# Mutational analysis of a minibinder designed against a barstar domain protein

Target, a barstar (barnase inhibitor) domain-containing protein from Nitrospirota: MTSKSTPALTNYLESTKAPWTSLLLIAPEQRAESLVHPPTGLTLKIVKGRHCKTPATLFAEFARALEFPDYFGHNWDALEECLTDLEWLPAKGYILLITDAASVLSSDETEFETFLEILRDAGEAWGSGQAGMGARRATPFHVLFAVSERERATRAHWGMKDIRAEPNRTKTTRQRQPKPRPSRS

Starting design, a 67-residue minibinder: LEAEIRRIEEQLREVQRELRALAGQPGRGPEQRREFRRALKRKFQLNKELGQAVEALARAQRRRQGA

Modelled complex:
Amino acid sequence: MTSKSTPALTNYLESTKAPWTSLLLIAPEQRAESLVHPPTGLTLKIVKGRHCKTPATLFAEFARALEFPDYFGHNWDALEECLTDLEWLPAKGYILLITDAASVLSSDETEFETFLEILRDAGEAWGSGQAGMGARRATPFHVLFAVSERERATRAHWGMKDIRAEPNRTKTTRQRQPKPRPSRS
Amino acid sequence: LEAEIRRIEEQLREVQRELRALAGQPGRGPEQRREFRRALKRKFQLNKELGQAVEALARAQRRRQGA
Repeated sequence: MTSKSTPALTNYLESTKAPWTSLLLIAPEQRAESLVHPPTGLTLKIVKGRHCKTPATLFAEFARALEFPDYFGHNWDALEECLTDLEWLPAKGYILLITDAASVLSSDETEFETFLEILRDAGEAWGSGQAGMGARRATPFHVLFAVSERERATRAHWGMKDIRAEPNRTKTTRQRQPKPRPSRS
Repeated sequence: LEAEIRRIEEQLREVQRELRALAGQPGRGPEQRREFRRALKRKFQLNKELGQAVEALARAQRRRQGA
């Protein structure tokens, strides 16, 4: 099974280092699901951001997408416990792709910050070999928030950096500001 | 050694049961969230200690084989 993601995105998704959350910038005509292919051994789960507008609907969508067990209590603590467990989804690493991410908790910035803290804490636990059960090695855990440039602007503070699904290549030696770096092609 | 590893594994099972019980309760206030977070940090610390103990055992076994 061959990954179709760019080398830069693949390297990021395989990393066991921060950052754990990133904005995936997509063109308006693109589908985020078609741009992210998990490297061998990593599991990709699609979280539908349109179903995450409130905490209650976010908990339900995560339970669906990540197949949380019946004991899931539908609260922030329960979300953090399940994200740092995942024994029912054994993998060498985890990728959560949140589509339509501008919709996530769109009316409550405090809840959005709580959500980000939980995701970052989960990533740190996996990346340091502290999540799951038993003796662990460092495990990749990344959450991609898929947005267009226009959608990116709808939230004043995302609290994370951008990553592009496709390489930013200069087709010709055009004068731009600043001067482009040498090609990596 | 192996006894320390088994003790840590038992403690991990205990804290995991505690976490699942705490996370499943409705009506989470600040005190309940603090209790949950303390238990979660204890789980993470136990996993770290387990990894260190497993590595130490592997090194001790190599030294005995190399002697």

The target site combined an acidic helical surface (Asp77, Glu80, Glu81 and Asp121) with loops around Tyr71–Asn75 and Gln130–Arg136. The binder faced it with two helices and their connecting loop. All structures and binding changes described here were computational predictions, not laboratory measurements. Each round was compared with the parent sequence, meaning the best design up to that point.

## 1. G24Y

With the starting design as the baseline, G24Y left predicted affinity essentially unchanged. Gly24, in binder helix 1, had only grazed target Tyr71 and Gly73. The tyrosine lay against both and against target Phe72, hydrogen bonding to the backbone of Tyr71 and Phe72. These added contacts brought no evident benefit, and the mutation was not kept.

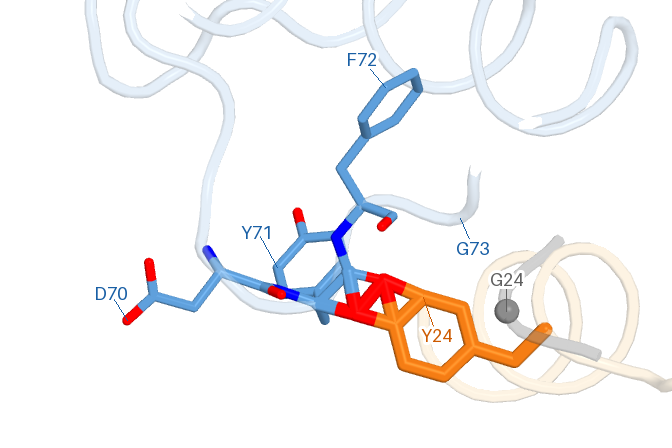
G24Y beside target Tyr71, Phe72 and Gly73, with the old side chain gray, the new one orange and target residues blue. Each close-up shows one of several predicted models, with close polar atoms joined by dashes; some don't hold up in repeat predictions, and the text doesn't count them.

## 2. I5V

Had I5V been adopted, the target would have been held about equally tightly, according to the prediction. Neither side chain at this helix 1 position made steady contact with the target. Elsewhere, binder Leu19 gained contact with target Glu81, while binder Arg37 lost its salt bridge to target Asp121. The parent sequence was retained.

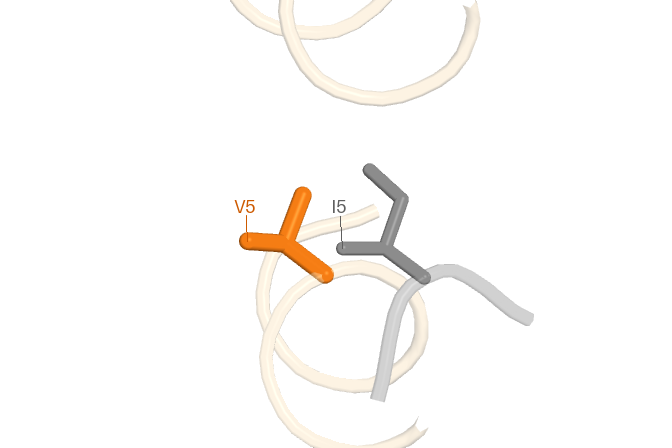
I5V, with no target residue near enough to be drawn.

## 3. A23W, R37Y and N47K

Modeling suggested that, upon A23W, R37Y and N47K, the binder lost much of its affinity. In the parent sequence, Ala23 of helix 1 rested against target Ala78 and made a backbone hydrogen bond to target Asn75. In helix 2, Arg37 paired with target Glu80 and Asp121, and Asn47 hydrogen bonded to the target backbone at Gln130 and Gly132.

The variant could not be placed reliably and was discarded. Crowding by tryptophan, lost salt bridges and disrupted hydrogen bonds were all plausible causes, but could not be separated.

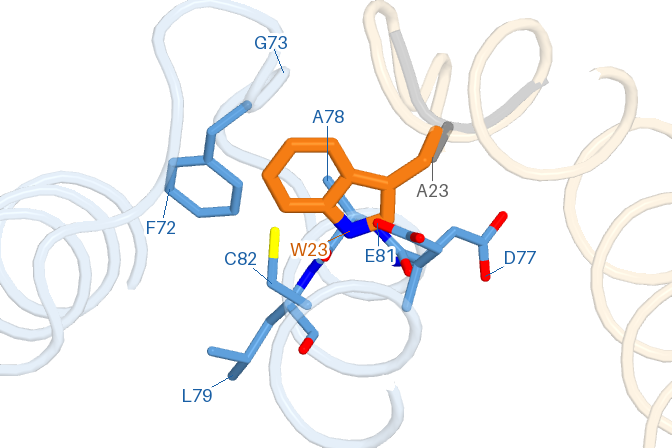
A23W, overlaid on the parent pose, near target Phe72, Asp77, Ala78 and Glu81.

## 4. V54E

The V54E variant was predicted to bind about as strongly as the parent sequence. Valine and glutamate alike only brushed target Ala135 from helix 2, suggesting that this position was too peripheral for the new charge to matter. Val54 was retained.

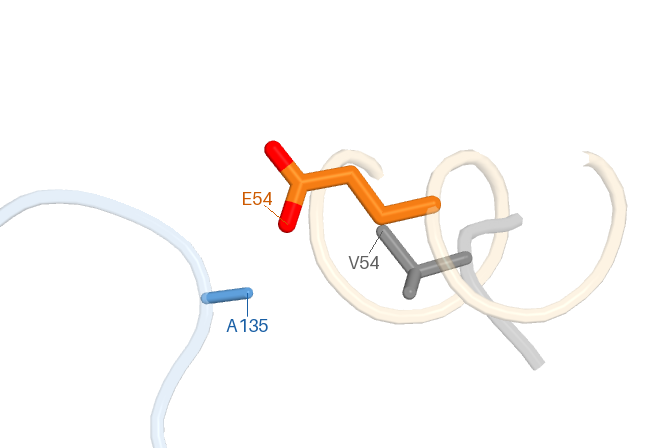
V54E beside target Ala135.

## 5. L50Y

When L50Y was compared with the parent sequence, its computed binding was judged equivalent. Leu50 of binder helix 2 lay against target Gly134 and Ala135, and tyrosine did the same. The larger ring was accommodated but found no new partner, and it was not carried forward.

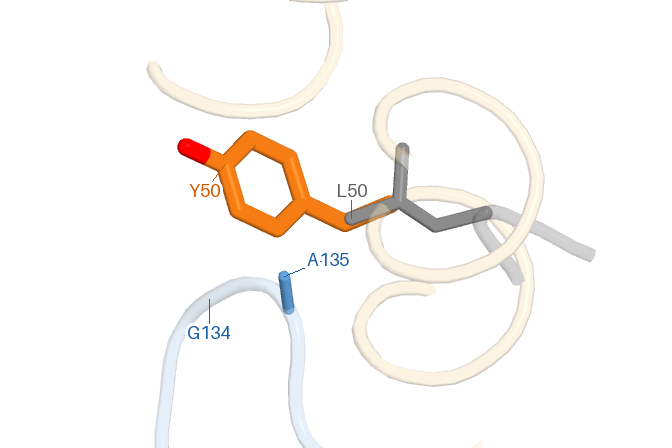
L50Y beside target Gly134 and Ala135.

## 6. R13M, R28L and F44S

For R13M, R28L and F44S together, the prediction was much looser binding. Binder Arg13, in helix 1, had scarcely reached target Met133, whereas Arg28, in the loop, had formed a salt bridge with target Asp77. Phe44 of helix 2 had covered target Thr84, Ala125 and Gln130.

No dependable pose emerged, and the set was rejected. Removing a charge pair and a broad nonpolar contact may both have contributed, although no single mutation could be blamed.

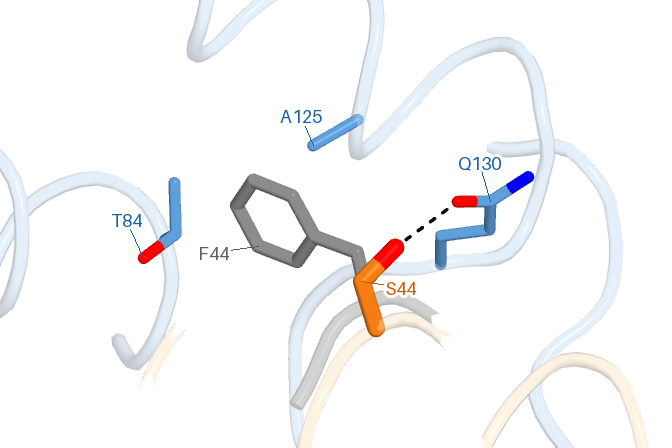
F44S with target Thr84, Ala125 and Gln130.

## 7. N47L

Relative to the parent sequence, N47L lowered predicted affinity. Binder Asn47 had hydrogen bonded to the backbone of target Gln130 and Gly132, which a leucine side chain cannot do. Loss of this polar anchor was a reasonable inference, although the variant's placement was too uncertain to confirm it. Asn47 was retained.

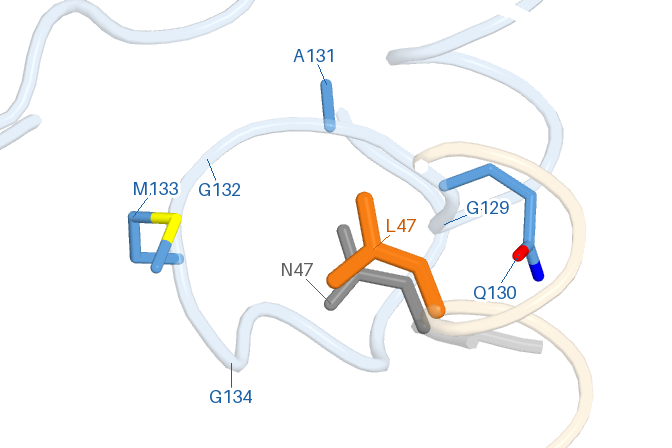
N47L beside the target loop from Gly129 to Gly134.

## 8. N47H

With N47H in place, the target was expected to be held more weakly. Again, no trustworthy pose was obtained, and the mutation was dropped. Histidine can form hydrogen bonds, so polarity alone appeared insufficient. Together with the leucine result, this suggested that the target backbone at Gln130 and Gly132 suited the size and geometry of the asparagine amide.

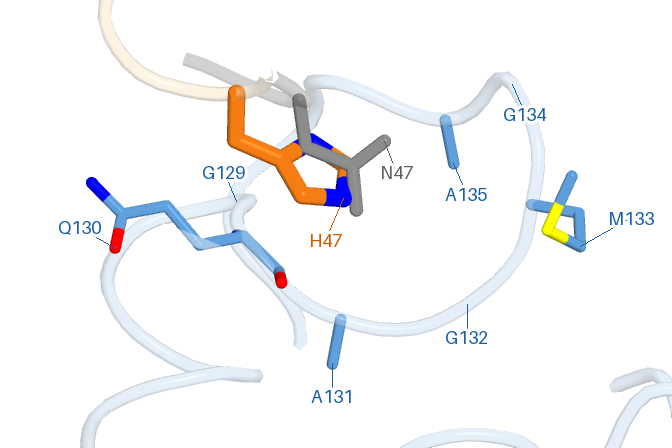
N47H beside the target loop from Gly129 to Ala135.

## 9. R37K

Modeling indicated a large gain in affinity upon R37K. The lysine in helix 2 preserved the arginine's salt bridges to target Glu80 and Asp121 and also lay closely against Glu80. Elsewhere, binder Arg33 gained a salt bridge to that same glutamate, binder Phe36 came into contact with it, and binder Phe44 reached target Ala131.

The more compact lysine may have let helix 2 settle against the acidic surface without sacrificing charge. The R37K variant became the parent sequence.

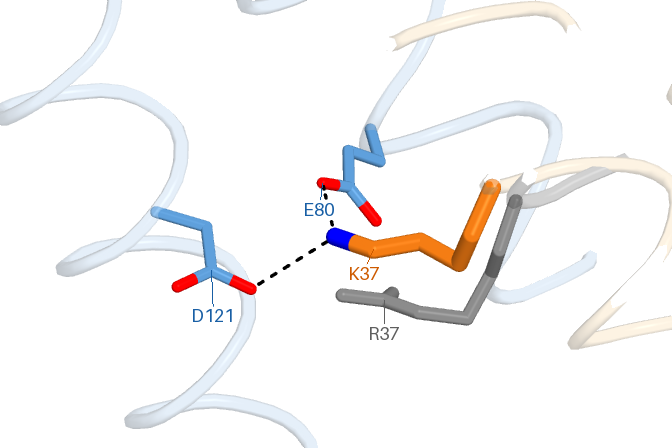
R37K with target Glu80 and Asp121.

## 10. F36V

The F36V variant was predicted to bind far less strongly than the new parent sequence. Phe36 of binder helix 2 had spanned target Asp77, Glu80 and Glu81, whereas valine reached only Asp77. Helix 1 gained some contacts but lost the salt bridge from Arg20 to target Glu81 and the hydrogen bond from Ala23 to target Asn75.

Acidic side chains have nonpolar stems on which a ring can rest, and valine was probably too small to cover them. Phe36 was retained.

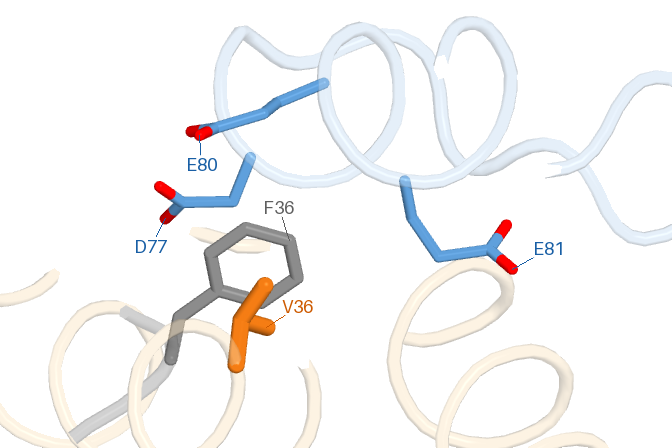
F36V with target Asp77, Glu80 and Glu81.

## 11. L19V, R28Q and F44L

The variant carrying L19V, R28Q and F44L was assessed against the parent sequence, and its computed binding was judged better. In helix 1, Val19 rested on target Glu81, which leucine had only skimmed. In the binder loop, Gln28 lay against target Asn75, Trp76 and Asp77, where Arg28 by then made only marginal contact. Leu44 kept the phenylalanine's contacts with target Ala125 and Gln130 but not those with Thr84 and Ala131.

Binder Arg33 and Lys48 also gained contacts with target Ile118 and Gln130, respectively. Binder Arg20 lost its polar links to target Tyr71 and Asp85, and binder Asn47 lost a hydrogen bond to target Gly134. A closer overall fit may have outweighed these losses, but the individual contributions were unresolved. All three mutations joined R37K in the parent sequence.

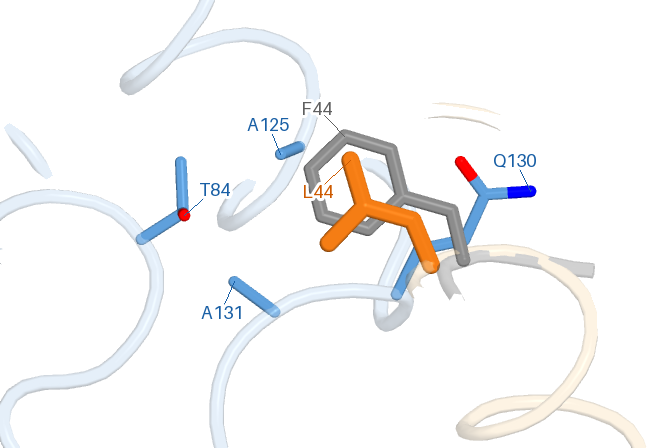
F44L with target Thr84, Ala125, Gln130 and Ala131.

## 12. Q32A, R33H and L40R

Against the updated parent sequence, Q32A, R33H and L40R, all in helix 2, sharply lowered predicted affinity. Ala32 lost the glutamine's faint contact with target Asp77. Arg33 had formed salt bridges with target Asp77 and Glu80 and touched Ile118, but histidine engaged only Asp77. Arg40 kept the leucine's contact with target Glu80, adding salt bridges to Glu80 and Glu81 and a hydrogen bond to Thr84.

The binder shifted, however, and its Gln16, Arg20 and Ala23 lost polar links to target Glu81 or Asn75. The new charge pairs apparently did not make up for the combined disruption, and the set was discarded.

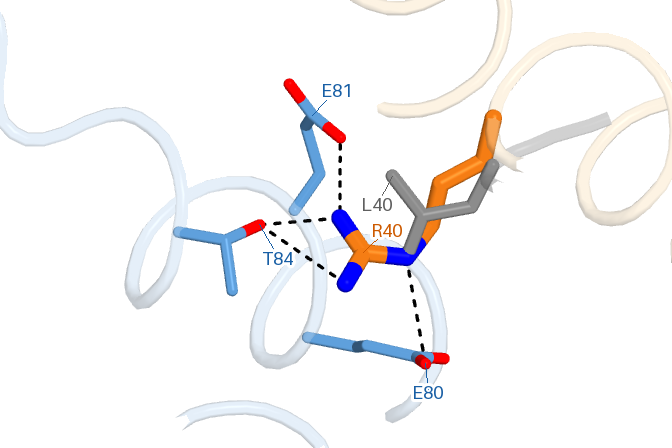
L40R with target Glu80, Glu81 and Thr84.

## 13. A39V

With A39V, the target was expected to be held about as tightly as before. Neither alanine nor valine at this helix 2 position engaged the target consistently. Binder Arg20 regained its hydrogen bond to target Tyr71 without evident benefit, and the parent sequence stood.

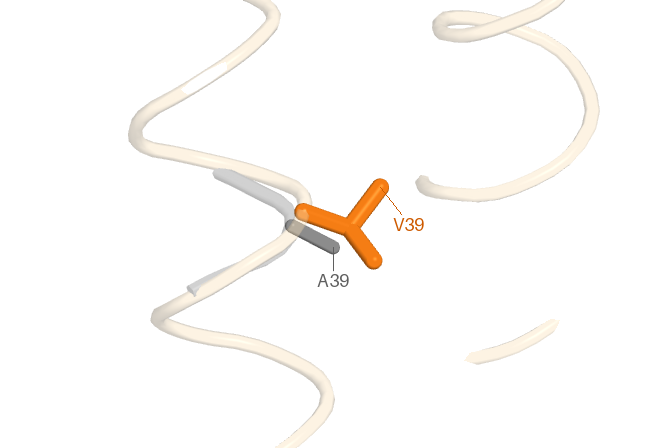
A39V, with no target residue within drawing distance.

## 14. F36D

Modeling suggested that F36D cost the binder much of its affinity. In place of the ring spanning target Asp77, Glu80 and Glu81, aspartate rested only on Asp77 and brought negative charge close to Asp77 and Glu81. The pose moved, and helix 1 exchanged its polar links to target Glu81 and Asn75 for other contacts. Repulsion probably compounded the lost packing, and the mutation was rejected.

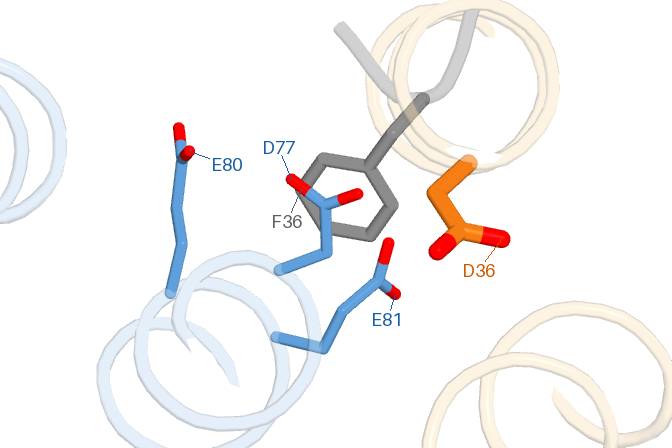
F36D with target Asp77, Glu80 and Glu81.

## 15. Q28Y

The Q28Y variant probably bound as strongly as the parent sequence, judging by the model. Tyrosine kept the glutamine's contacts with target Trp76 and Asp77 but not Asn75. Binder Arg20 gained a hydrogen bond to target Tyr71, while binder Lys48 lost contact with target Gln130. The loop position appeared to tolerate a ring, but Gln28 was retained.

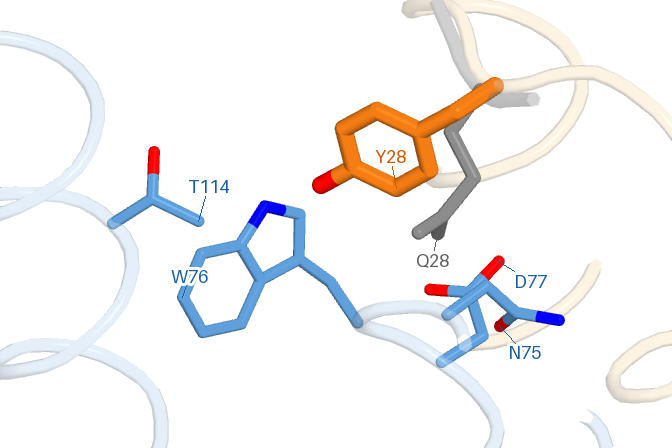
Q28Y with target Asn75, Trp76, Asp77 and Thr114.

## 16. F36S

When F36S was set against the parent sequence, its computed binding was judged worse. Serine maintained none of the ring's contacts with target Asp77, Glu80 and Glu81. The binder shifted, its Arg20 pairing with target Asp85 and Glu87 instead of Glu81, and its Gln16 and Ala23 losing their hydrogen bonds.

Nonpolar, acidic and neutral polar replacements had all been unfavorable, pointing to loss of the large ring as the shared cause. The contacts did not explain why serine cost less than valine had. Phe36 was kept.

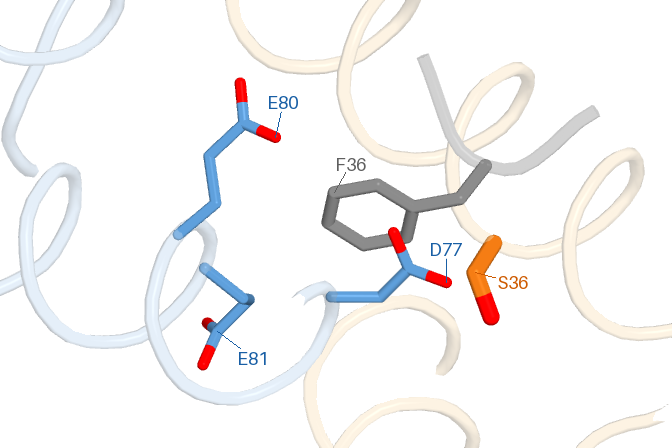
F36S with target Asp77, Glu80 and Glu81.

## 17. A23G, F36H and E55S

For A23G, F36H and E55S together, far looser binding was predicted. Binder Ala23 had nestled against target Asp77 and Ala78, and binder Phe36 had covered the neighboring acidic residues. Glu55 of helix 2 had no stable target partner.

The variant could not be positioned with confidence and was dropped. Glycine removes a methyl group and tends to destabilize helices, while histidine is smaller and more polar than phenylalanine. Either could have mattered, but neither was tested alone.

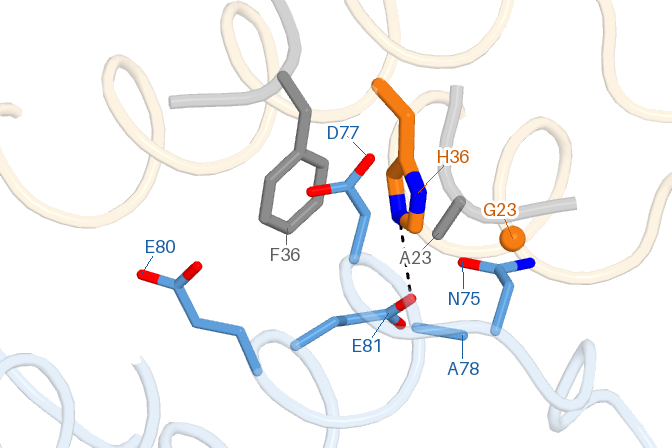
A23G and F36H with target Asn75, Asp77, Ala78, Glu80 and Glu81.

## 18. A23H

With the parent sequence as the baseline, A23H greatly lowered predicted affinity. Histidine touched target Tyr71, Phe72, Ala78 and Glu81 and hydrogen bonded to Glu81 and the Gly73 backbone. However, the alanine's backbone hydrogen bond to target Asn75 and its contact with Asp77 disappeared. Binder Arg20 and Arg33 also lost their salt bridges to target Glu81 and Glu80, respectively. The bulkier residue seemed to make its own contacts at its neighbors' expense, and it was not adopted.

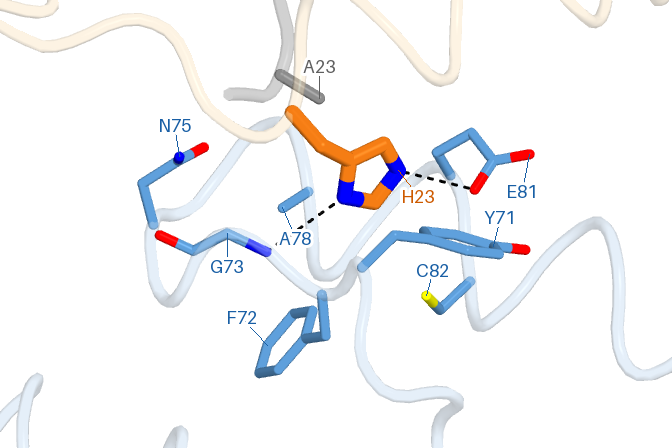
A23H with target Tyr71, Phe72, Gly73, Asn75, Ala78 and Glu81.

## Final design and interface preferences

The best design overall carried L19V, R28Q, R37K and F44L. Its interface was modeled with confidence, and its predicted binding was far better than that of the starting design.

Final sequence: LEAEIRRIEEQLREVQREVRALAGQPGQGPEQRREFKRALKRKLQLNKELGQAVEALARAQRRRQGA

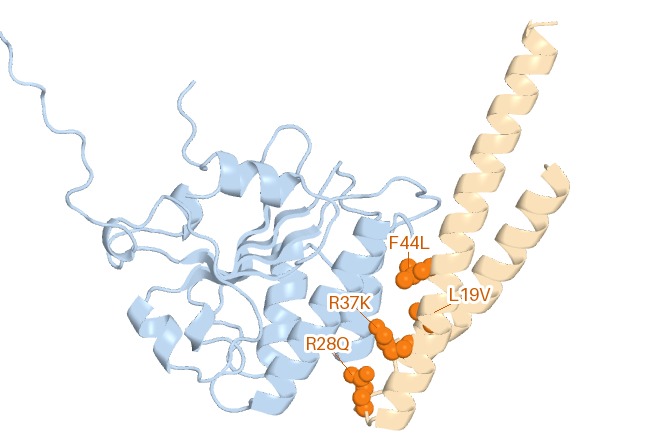
The final complex, with the target pale blue, the binder pale orange and side chains differing from the start shown as orange spheres.

The predictions favored a binder that met the target's acidic surface with nonpolar packing flanked by positive charge. At the center, binder Phe36 spanned target Asp77, Glu80 and Glu81, with binder Leu40 alongside. Binder Arg20, Arg33 and Lys37 supplied the salt bridges, and lysine was strongly preferred to arginine at position 37. In helix 1, Gln16 hydrogen bonded to target Glu81, and the small Ala23 sat close to target Asn75. In helix 2, the Asn47 amide suited the target backbone at Gly132. Binder Val19, Gln28 and Leu44 were favored as a group, while the substitutions tried at positions 5, 24, 39, 50 and 54 made little difference.

The predictions disfavored a small or acidic residue at binder position 36, bulk at 23, and leucine or histidine at 47. They also disfavored new contacts that came at the cost of the existing links to target Asn75 and Glu81.